# Designing a minibinder for a DUF2147 protein

The target is a DUF2147 domain-containing protein from Gammaproteobacteria.

Target sequence: MKNLLVPFLILFSSWSYGQEYIGQWTVDRIAASAISNMSEDEANKFLSLAISYEDGKATVGTDTCSEVSYQTEMFNERDLHSYHRVFFSDLGIENLESVENIEIFCGGKPWRVFGSFVIQAGTKIFLSYSGYIYELAKKNT

Starting binder: IIEKIIEIVKQYIEVQKELAEEEARLIQLAKEGNKEEGEEAVVKIQALRKQSVTLLHQYDENMAILLA

Computed backbone of the complex, before any changes:
């Protein structure tokens, strides 16, 4: 009976969908748009921007946060539409039941830059900014 | 629990009214090219949309309790 806790701890070996947004990215395309304060020309200026999300640090173009935290919330399609004004079909993710909505904080405060609102849809990563939804492409290294 | 659900729905309806007003304001401000007030509207819209999702999750949680 002395070793019952050891097997119990092993059974808690977590499977996690993980933080697929962690890594190096470029802004690949505009996937969707809604009501925005930006014109299409203004929105296009973010294309090809380099983005890095790391444990404790994030970089978006020249903007760097050295004390980053990520807050994740599960969104179904109703939540996604309520928050980002898009449906799963707009993003080509109809095969999913839910996505992860990730909000990025810098030094404990909302990080108000491009790339601070992330949508993780399986292996696909999107950003929401000022009514535009961008899809990210993984950087080859 | 039913009283809690009714209160959540009432709050949600009020948030949707405020959201519709701010979204209409943003459309007009964008049409006028008023970037400064447009950014203020974007921030308020984001806060209201966040509040909407919070209320929807509270609704789901309380409905799950009611139906259990």
């Amino acid at each position: 009976m002395k070793n019952l806790l050891v097997p119990f701890l092993i059974l808690f070996s977590s499977w996690s969908y993980g933080q697929e947004y962690i890594g190096q990215w470029t802004v690949d395309r505009i996937a969707a748009s809604a009501i925005s304060n930006m014109s299409e020309d203004e929105a296009n200026k973010f294309l090809s921007l380099a983005i890095s999300y790391e444990d404790g640090k994030a970089t978006v173009g020249t903007d760097t946060c050295s004390e980053v935290s990520y807050q994740t919330e599960m969104f179904n399609e109703r939540d996604l539409h309520s928050y980002h004004r898009v449906f799963f079909s707009d993003l080509g993710i109809e095969n999913l039941e839910s996505v992860e909505n990730i909000e990025i904080f810098c030094g404990g405060k909302p990080w108000r830059v491009f790339g601070s609102f992330v949508i993780q849809a399986g292996t696909k990563i999107f950003l929401s900014y000022s009514g535009y939804i961008y899809e990210l492409a993984k950087k080859n290294t | 629990i039913i009283e809690k659900i009714i209160e959540i729905v009432k709050q949600y309806i009020e948030v949707q009214k405020e959201l519709a007003e701010e979204e209409a304001r943003l459309i007009q401000l964008a049409k006028e090219g008023n970037k400064e007030e447009g950014e203020e509207a974007v921030v308020k819209i984001q806060a209201l949309r966040k509040q909407s999702v919070t209320l929807l999750h509270q609704y789901d949680e309380n409905m799950a309790i009611l139906l259990a």

Every structure and binding effect here comes from computation, not from measurement.

## Along the binder's two contact helices

The first variant changes alanine 30 to leucine, glutamate 39 to leucine and valine 53 to asparagine. Ala30 grazes target Ser36, Glu39 hydrogen-bonds to target Asn37, and Val53 rests against target Phe75, Asp79 and Tyr83. Predicted binding falls far behind that of the parent sequence, the best design so far. No reliable bound structure emerges. Polar asparagine may suit the aromatic patch poorly, but any of the swaps could be responsible.

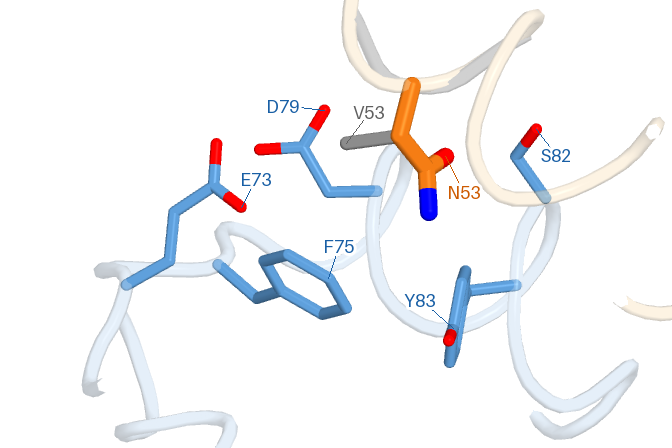
Valine 53 to asparagine near target Phe75 and Tyr83, overlaid on the parent's pose, with the old side chain gray, the new one orange and target residues blue. Only one of the repeated predictions is pictured each time, with dashes for its possible hydrogen bonds; some don't hold up in repeat predictions, and the text doesn't count them.

Next comes glutamate 23 to glutamine, where the binder leans on target Ile35. The verdict: likely a poorer binder than the parent. Gln23 still touches Ile35, so the contacts don't explain the drop, though the lost negative charge may matter.

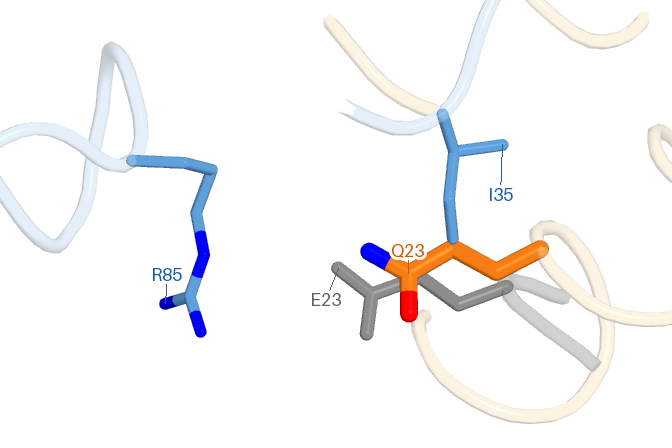
Glutamate 23 to glutamine, with target Ile35 and Arg85.

Lysine 35 to glutamate, glutamate 39 to lysine and leucine 56 to glutamate arrive together. Lys35 forms backbone hydrogen bonds with target Asn37 and a salt bridge with target Glu42. Glu39 also bonds to Asn37, and Leu56 lies against target Arg78. In the predictions, the trio appears to compromise binding severely, leaving the binder's placement uncertain. An acid at position 35 would plausibly repel Glu42.

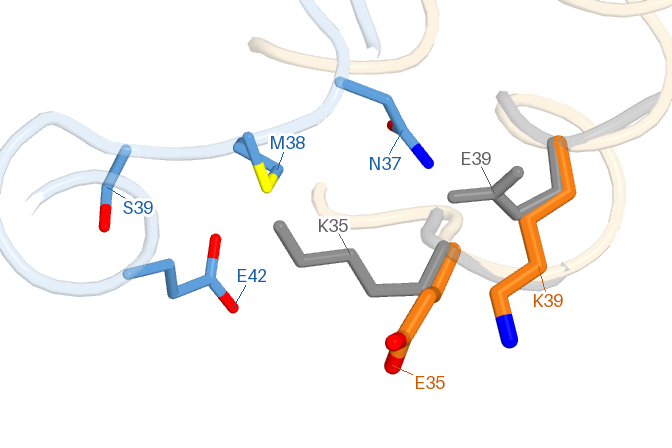
Lysine 35 to glutamate and glutamate 39 to lysine near target Asn37 and Glu42, overlaid on the parent's pose.

Another variant pairs glutamine 46 to glycine with aspartate 60 to tryptophan. Gln46 touches target Phe117, and Asp60 forms a salt bridge with target Arg78. Modelled binding trails the parent's badly, with no trustworthy complex. Glycine tends to loosen helices and tryptophan cannot form a salt bridge, so either could contribute.

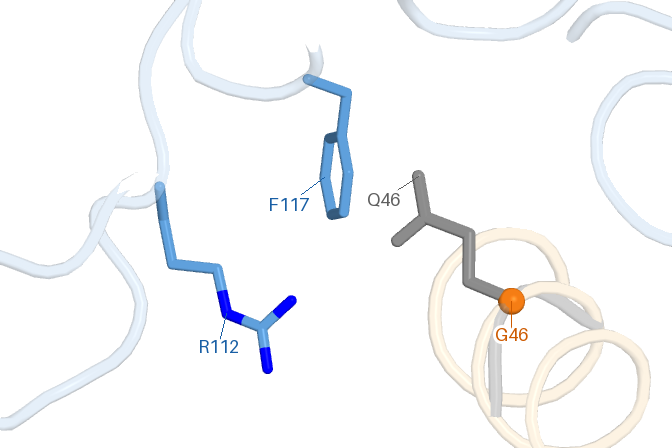
Glutamine 46 to glycine, with target Arg112 and Phe117.

Now come glutamate 23 to lysine, glutamine 46 to arginine and histidine 57 to valine. Glu23 meets target Ile35, Gln46 meets target Phe117, and His57 hydrogen-bonds to target Glu73 and Asp79. The forecast: a much poorer binder, without a settled position on the target. One possible cause is that valine has no hydrogen bonds to offer those acids.

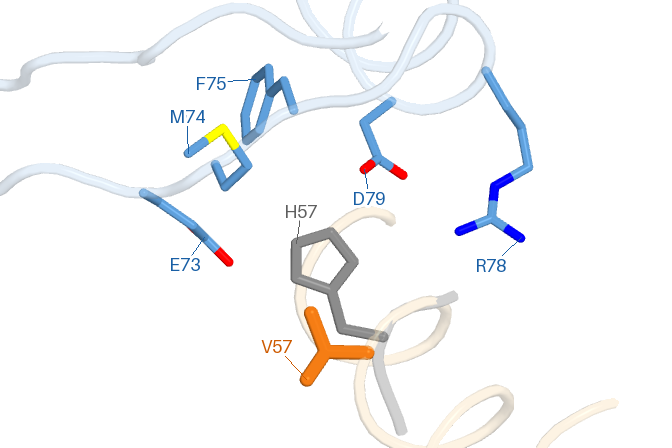
Histidine 57 to valine near target Glu73 and Asp79, overlaid on the parent's pose.

## Around target Arg78, Tyr83 and Asn37

Leucine 56 to glutamate returns alone, replacing a side chain that lies along target Arg78. Computationally, the swap appears neutral, and the parent stays. Glu56 gains a salt bridge with Arg78 and a hydrogen bond to target Ser82, but sits near the negative target Asp79. Attraction and repulsion may roughly cancel.

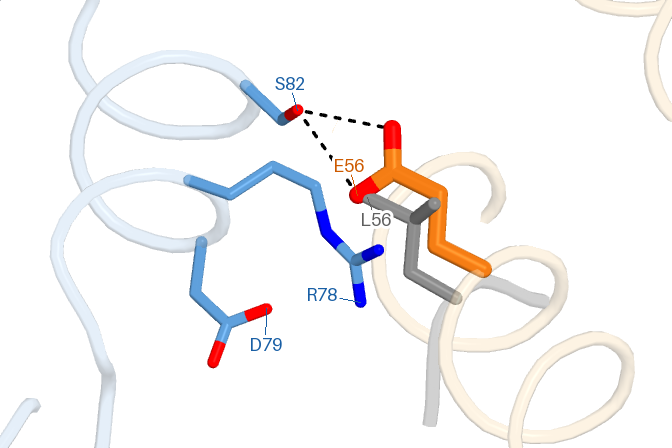
Leucine 56 to glutamate, with target Arg78, Asp79 and Ser82.

Alanine 30 to valine is combined with glutamine 46 to methionine. Ala30 only brushes target Ser36, while Gln46 touches target Phe117. Predicted binding surpasses the parent's, and this variant becomes the new parent sequence. Val30 lightly touches both Ser36 and Asn37, and Met46 settles against target Tyr83, although binder Glu23 slips off target Ile35. Flexible, nonpolar methionine probably suits the aromatic ring, but the two swaps share the credit.

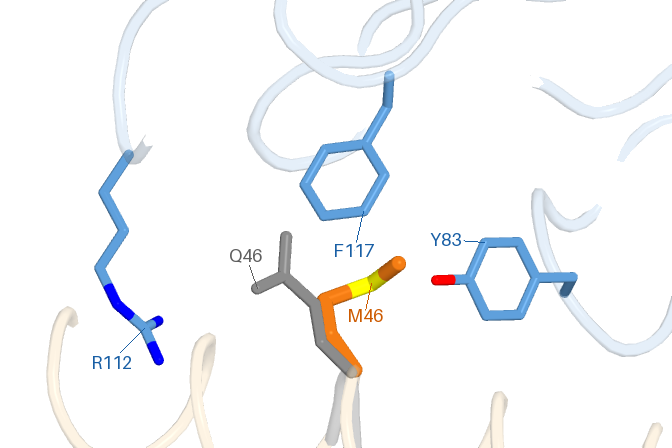
Glutamine 46 to methionine, with target Tyr83, Arg112 and Phe117.

The next swaps are leucine 26 to glutamate and lysine 50 to alanine. Leu26 covers target Ile35 and Asn37, while Lys50 lies on target Tyr83 and pairs with target Glu103. The result: likely a far weaker binder. Glu26 hydrogen-bonds to Asn37 but abandons Ile35, Ala50 scarcely reaches Tyr83, and binder Lys35 loses its bonds to target Asn37 and Glu42. New contacts elsewhere, including binder Ser52 with target Ser82, apparently cannot compensate.

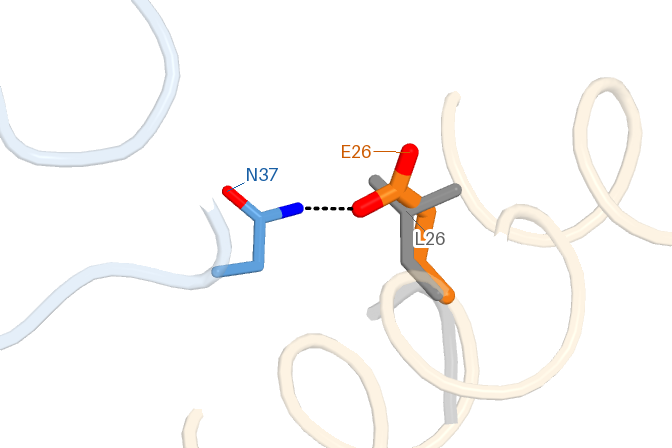
Leucine 26 to glutamate beside target Asn37, with the old binder overlaid on the new pose.

Then come glutamate 23 to threonine, glutamate 39 to isoleucine and arginine 49 to glycine. In this parent, Glu23 forms a salt bridge with target Arg85, Glu39 skims target Asn37, and Arg49 stretches over target Tyr83 and Arg85. In the models, the set appears to damage binding heavily and yields no dependable complex. Giving up both the salt bridge and arginine's long packing surface is a plausible cause.

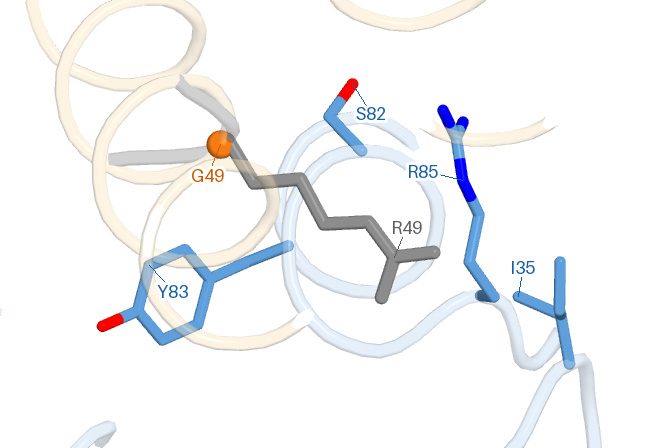
Arginine 49 to glycine near target Tyr83 and Arg85, overlaid on the parent's pose.

## The patch around target Phe75 and Asp79

This variant carries glycine 38 to tyrosine, valine 53 to tryptophan and leucine 56 to glutamate. Gly38 just reaches target Asn37, Val53 sits against target Phe75, Asp79 and Tyr83, and Leu56 touches target Arg78. Computed binding lags far behind the parent's, with no convincing bound arrangement. Glu56 was tolerated alone, so suspicion falls on the large rings, which may not fit.

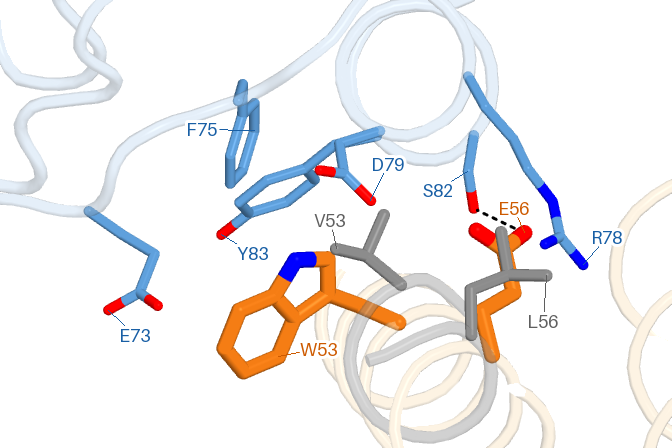
Valine 53 to tryptophan and leucine 56 to glutamate, with target Phe75, Arg78, Asp79 and Tyr83.

Valine 53 to isoleucine, leucine 56 to arginine and histidine 57 to arginine follow. Val53 and Leu56 hold the contacts just described, while His57 bonds to target Glu73 and Asp79 and touches Phe75. The outcome: likely a better binder, so all three swaps carry forward in the parent sequence.

Ile53 extends its packing to target Ser82. Arg57 forms salt bridges with both acids and a hydrogen bond to the backbone of target Met74, and binder Arg49 now bonds to the backbone of target Tyr83. These gains seem to outweigh placing Arg56 against the positive Arg78 and losing binder Asp60's salt bridge to it, though no single swap can be credited.

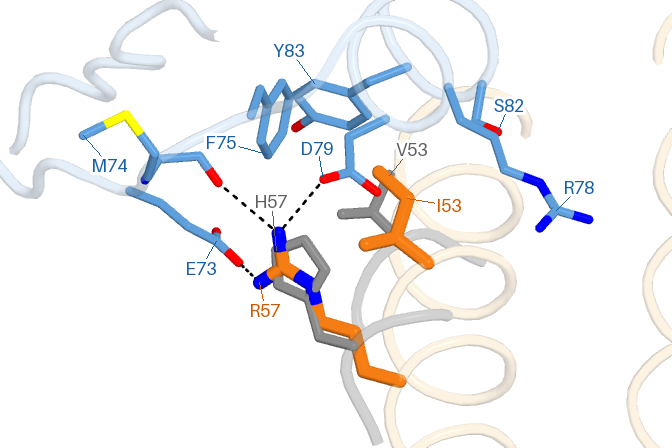
Histidine 57 to arginine and valine 53 to isoleucine, with target Glu73, Met74, Phe75, Asp79, Ser82 and Tyr83.

## Near target Arg112, Arg85 and the Ile35 loop

Valine 43 to alanine trims a residue that just grazes target Arg112. By prediction, the swap appears to make little difference, and the parent is kept. Ala43 makes the same faint contact, suggesting that little depends on it.

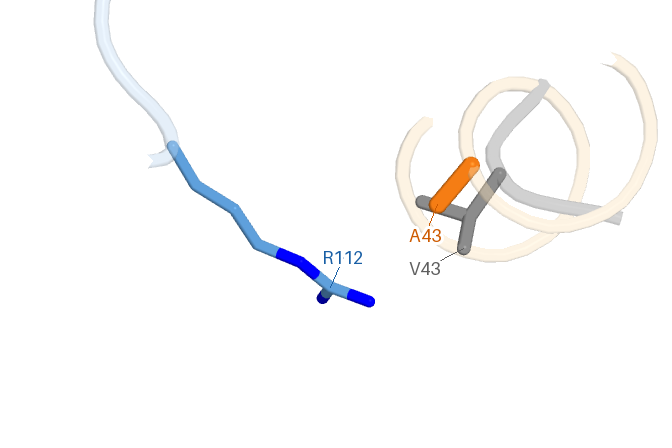
Valine 43 to alanine, with target Arg112.

Glutamate 23 to glutamine reappears with arginine 49 to phenylalanine and isoleucine 53 to valine. Glu23 touches target Ile35 and pairs with target Arg85. Arg49 lies across target Ser82, Tyr83 and Arg85, and Ile53 sits in the target's Phe75 patch. Predicted binding drops far below the parent's. Val53 keeps the same neighbors, but Gln23 lacks the salt bridge, and Phe49 loses Ser82 and the hydrogen bond to Tyr83's backbone. Binder Lys50 also loses a salt bridge to target Glu73. These polar losses probably outweigh binder Asp60's restored pairing with target Arg78.

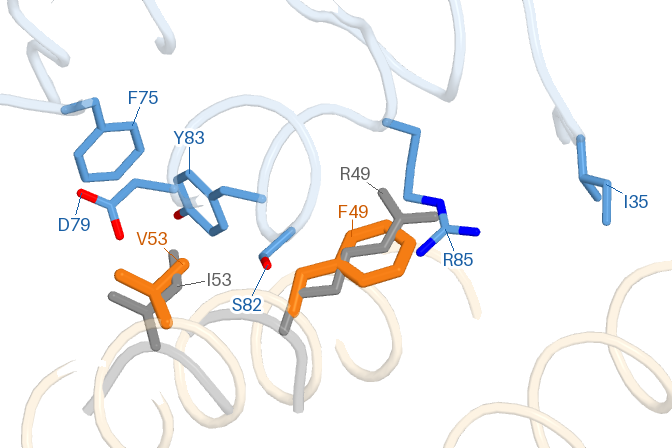
Isoleucine 53 to valine and arginine 49 to phenylalanine, with target Phe75, Ser82, Tyr83 and Arg85.

Lysine 35 to isoleucine comes with valine 42 to isoleucine. Lys35 bonds to target Asn37 and Glu42, while Val42 brushes target Asn37 and Ser130. The forecast: a far poorer binder. Ile42 packs more closely on both neighbors, and binder Val30 on Asn37, but Ile35 in the binder hardly touches the target. Extra packing seems unable to replace lysine's hydrogen bonds and salt bridge.

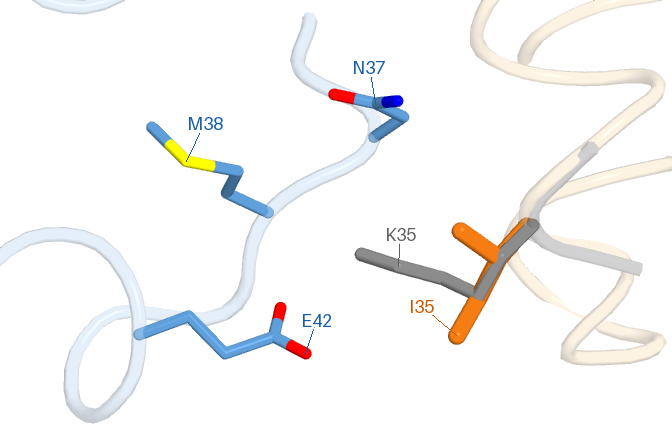
Lysine 35 to isoleucine, with target Asn37, Met38 and Glu42.

Glutamate 23 to alanine and valine 30 to glycine shorten two side chains. Glu23 engages target Ile35 and Arg85, and Val30 lightly touches target Ser36 and Asn37. In the calculations, the pair appears to weaken binding sharply. Neither new residue holds a lasting contact, binder Leu26 and Ile27 leave target Ile35, and binder Lys35 loses a backbone hydrogen bond to Asn37. The first helix seems to lose its grip on this loop.

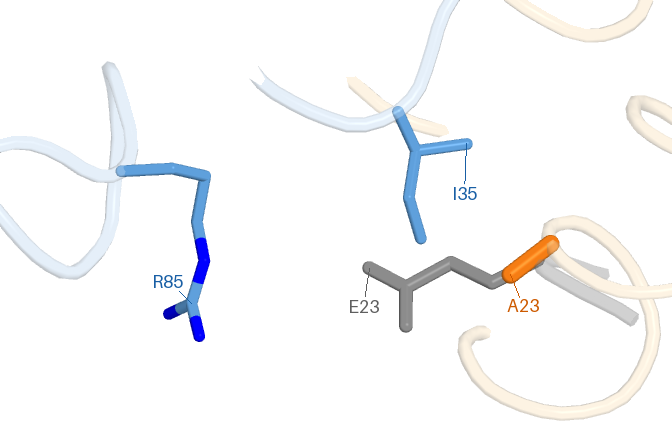
Glutamate 23 to alanine, with target Ile35 and Arg85.

Next are leucine 19 to tyrosine, glutamate 39 to methionine and arginine 49 to histidine. Leu19 skims target Arg85, Glu39 skims target Asn37, and Arg49 spans target Ser82, Tyr83 and Arg85. Modelled binding falls far short of the parent's, and the binder cannot be placed reliably. Histidine may lack arginine's reach, though the other swaps could also be at fault.

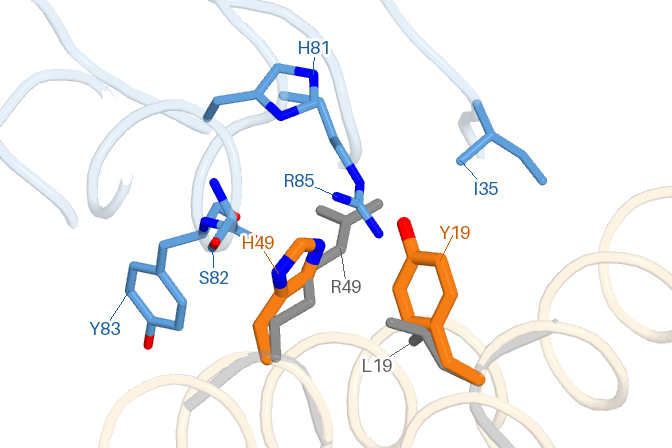
Arginine 49 to histidine and leucine 19 to tyrosine near target Tyr83 and Arg85, overlaid on the parent's pose.

Leucine 19 to isoleucine reshapes the side chain that skims target Arg85. The verdict: likely a better binder, and it becomes the parent sequence. Ile19 touches Arg85 just as faintly, so the contacts leave this gain unexplained.

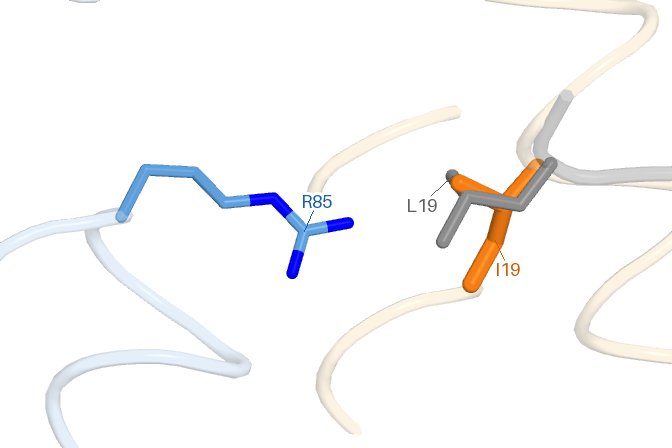
Leucine 19 to isoleucine, with target Arg85.

## Beside target Ser130 and Ser82

Valine 42 to alanine shrinks a residue in light contact with target Asn37 and Ser130. In the predictions, it appears to compromise binding. Ala42 keeps no stable contact, and binder Val43 stops packing against target Arg112. Valine may fill a small space that alanine leaves open.

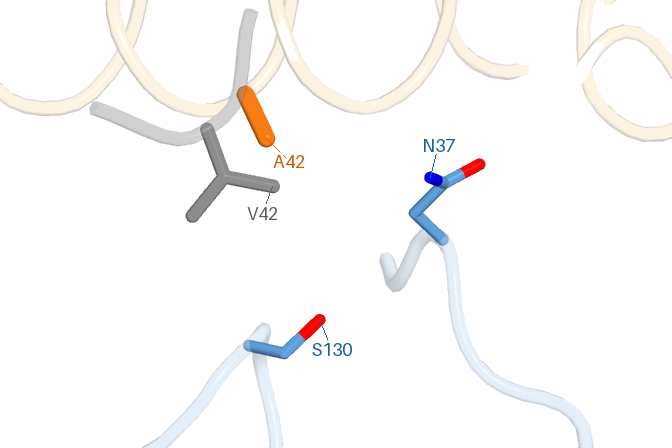
Valine 42 to alanine, with target Asn37 and Ser130.

Valine 42 to asparagine is paired with arginine 49 to glutamate. Val42 brushes target Asn37 and Ser130, while Arg49 bonds to the backbone of target Tyr83 despite the like charge of target Arg85 nearby. Predicted binding trails the parent's by a wide margin. Glu49 gains a salt bridge with Arg85 but loses the backbone bond, and Asn42 only grazes Ser130. Binder Glu23 and Leu26 also stop packing on target Ile35 and Asn37, respectively. Matching one charge apparently does not offset these losses.

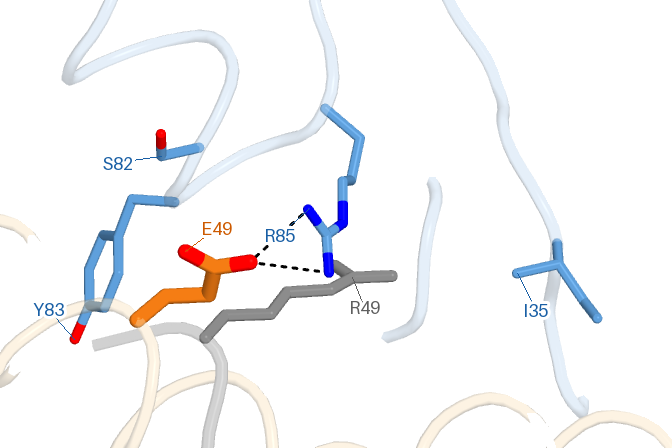
Arginine 49 to glutamate, with target Ile35, Ser82, Tyr83 and Arg85.

## What this target wants

The best design carries Ile19, Val30, Met46, Ile53, Arg56 and Arg57. It is predicted to bind far better than the starting binder, with a confidently modelled interface.

Final binder: IIEKIIEIVKQYIEVQKEIAEEEARLIQLVKEGNKEEGEEAVVKIMALRKQSITLRRQYDENMAILLA

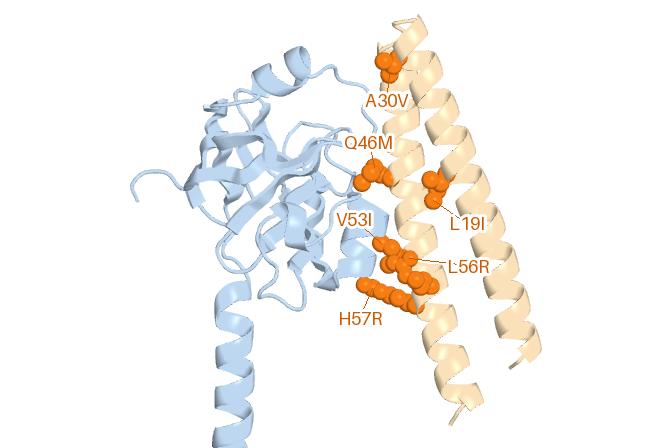
The whole final complex, with the target pale blue, the binder pale orange and side chains that differ from the start as orange spheres.

At the target's Ile35 to Asn37 loop, the predictions favor nonpolar packing from binder Leu26, Ile27 and Val30, flanked by charges. Binder Glu23 pairs with target Arg85, and binder Lys35 bonds to target Asn37 and Glu42.

Around target Phe75 and Tyr83, they favor medium-sized nonpolar side chains, binder Met46 and Ile53, along with binder Arg49 reaching Tyr83's backbone. The target's acids Glu73, Asp79 and Glu103 suit long positive side chains, supplied by binder Lys50, Arg56 and Arg57. At the binder's edges, isoleucine is preferred to leucine at 19 and valine to alanine at 42, while 43 tolerates alanine and 56 tolerated glutamate in the starting design.

The predictions argue against removing the charge at binder position 23 or 35, replacing Arg49, putting asparagine or tryptophan at 53, and introducing glycine at contact positions. Most of these warnings come from combined swaps, so they are firmer about the combinations than about any one residue.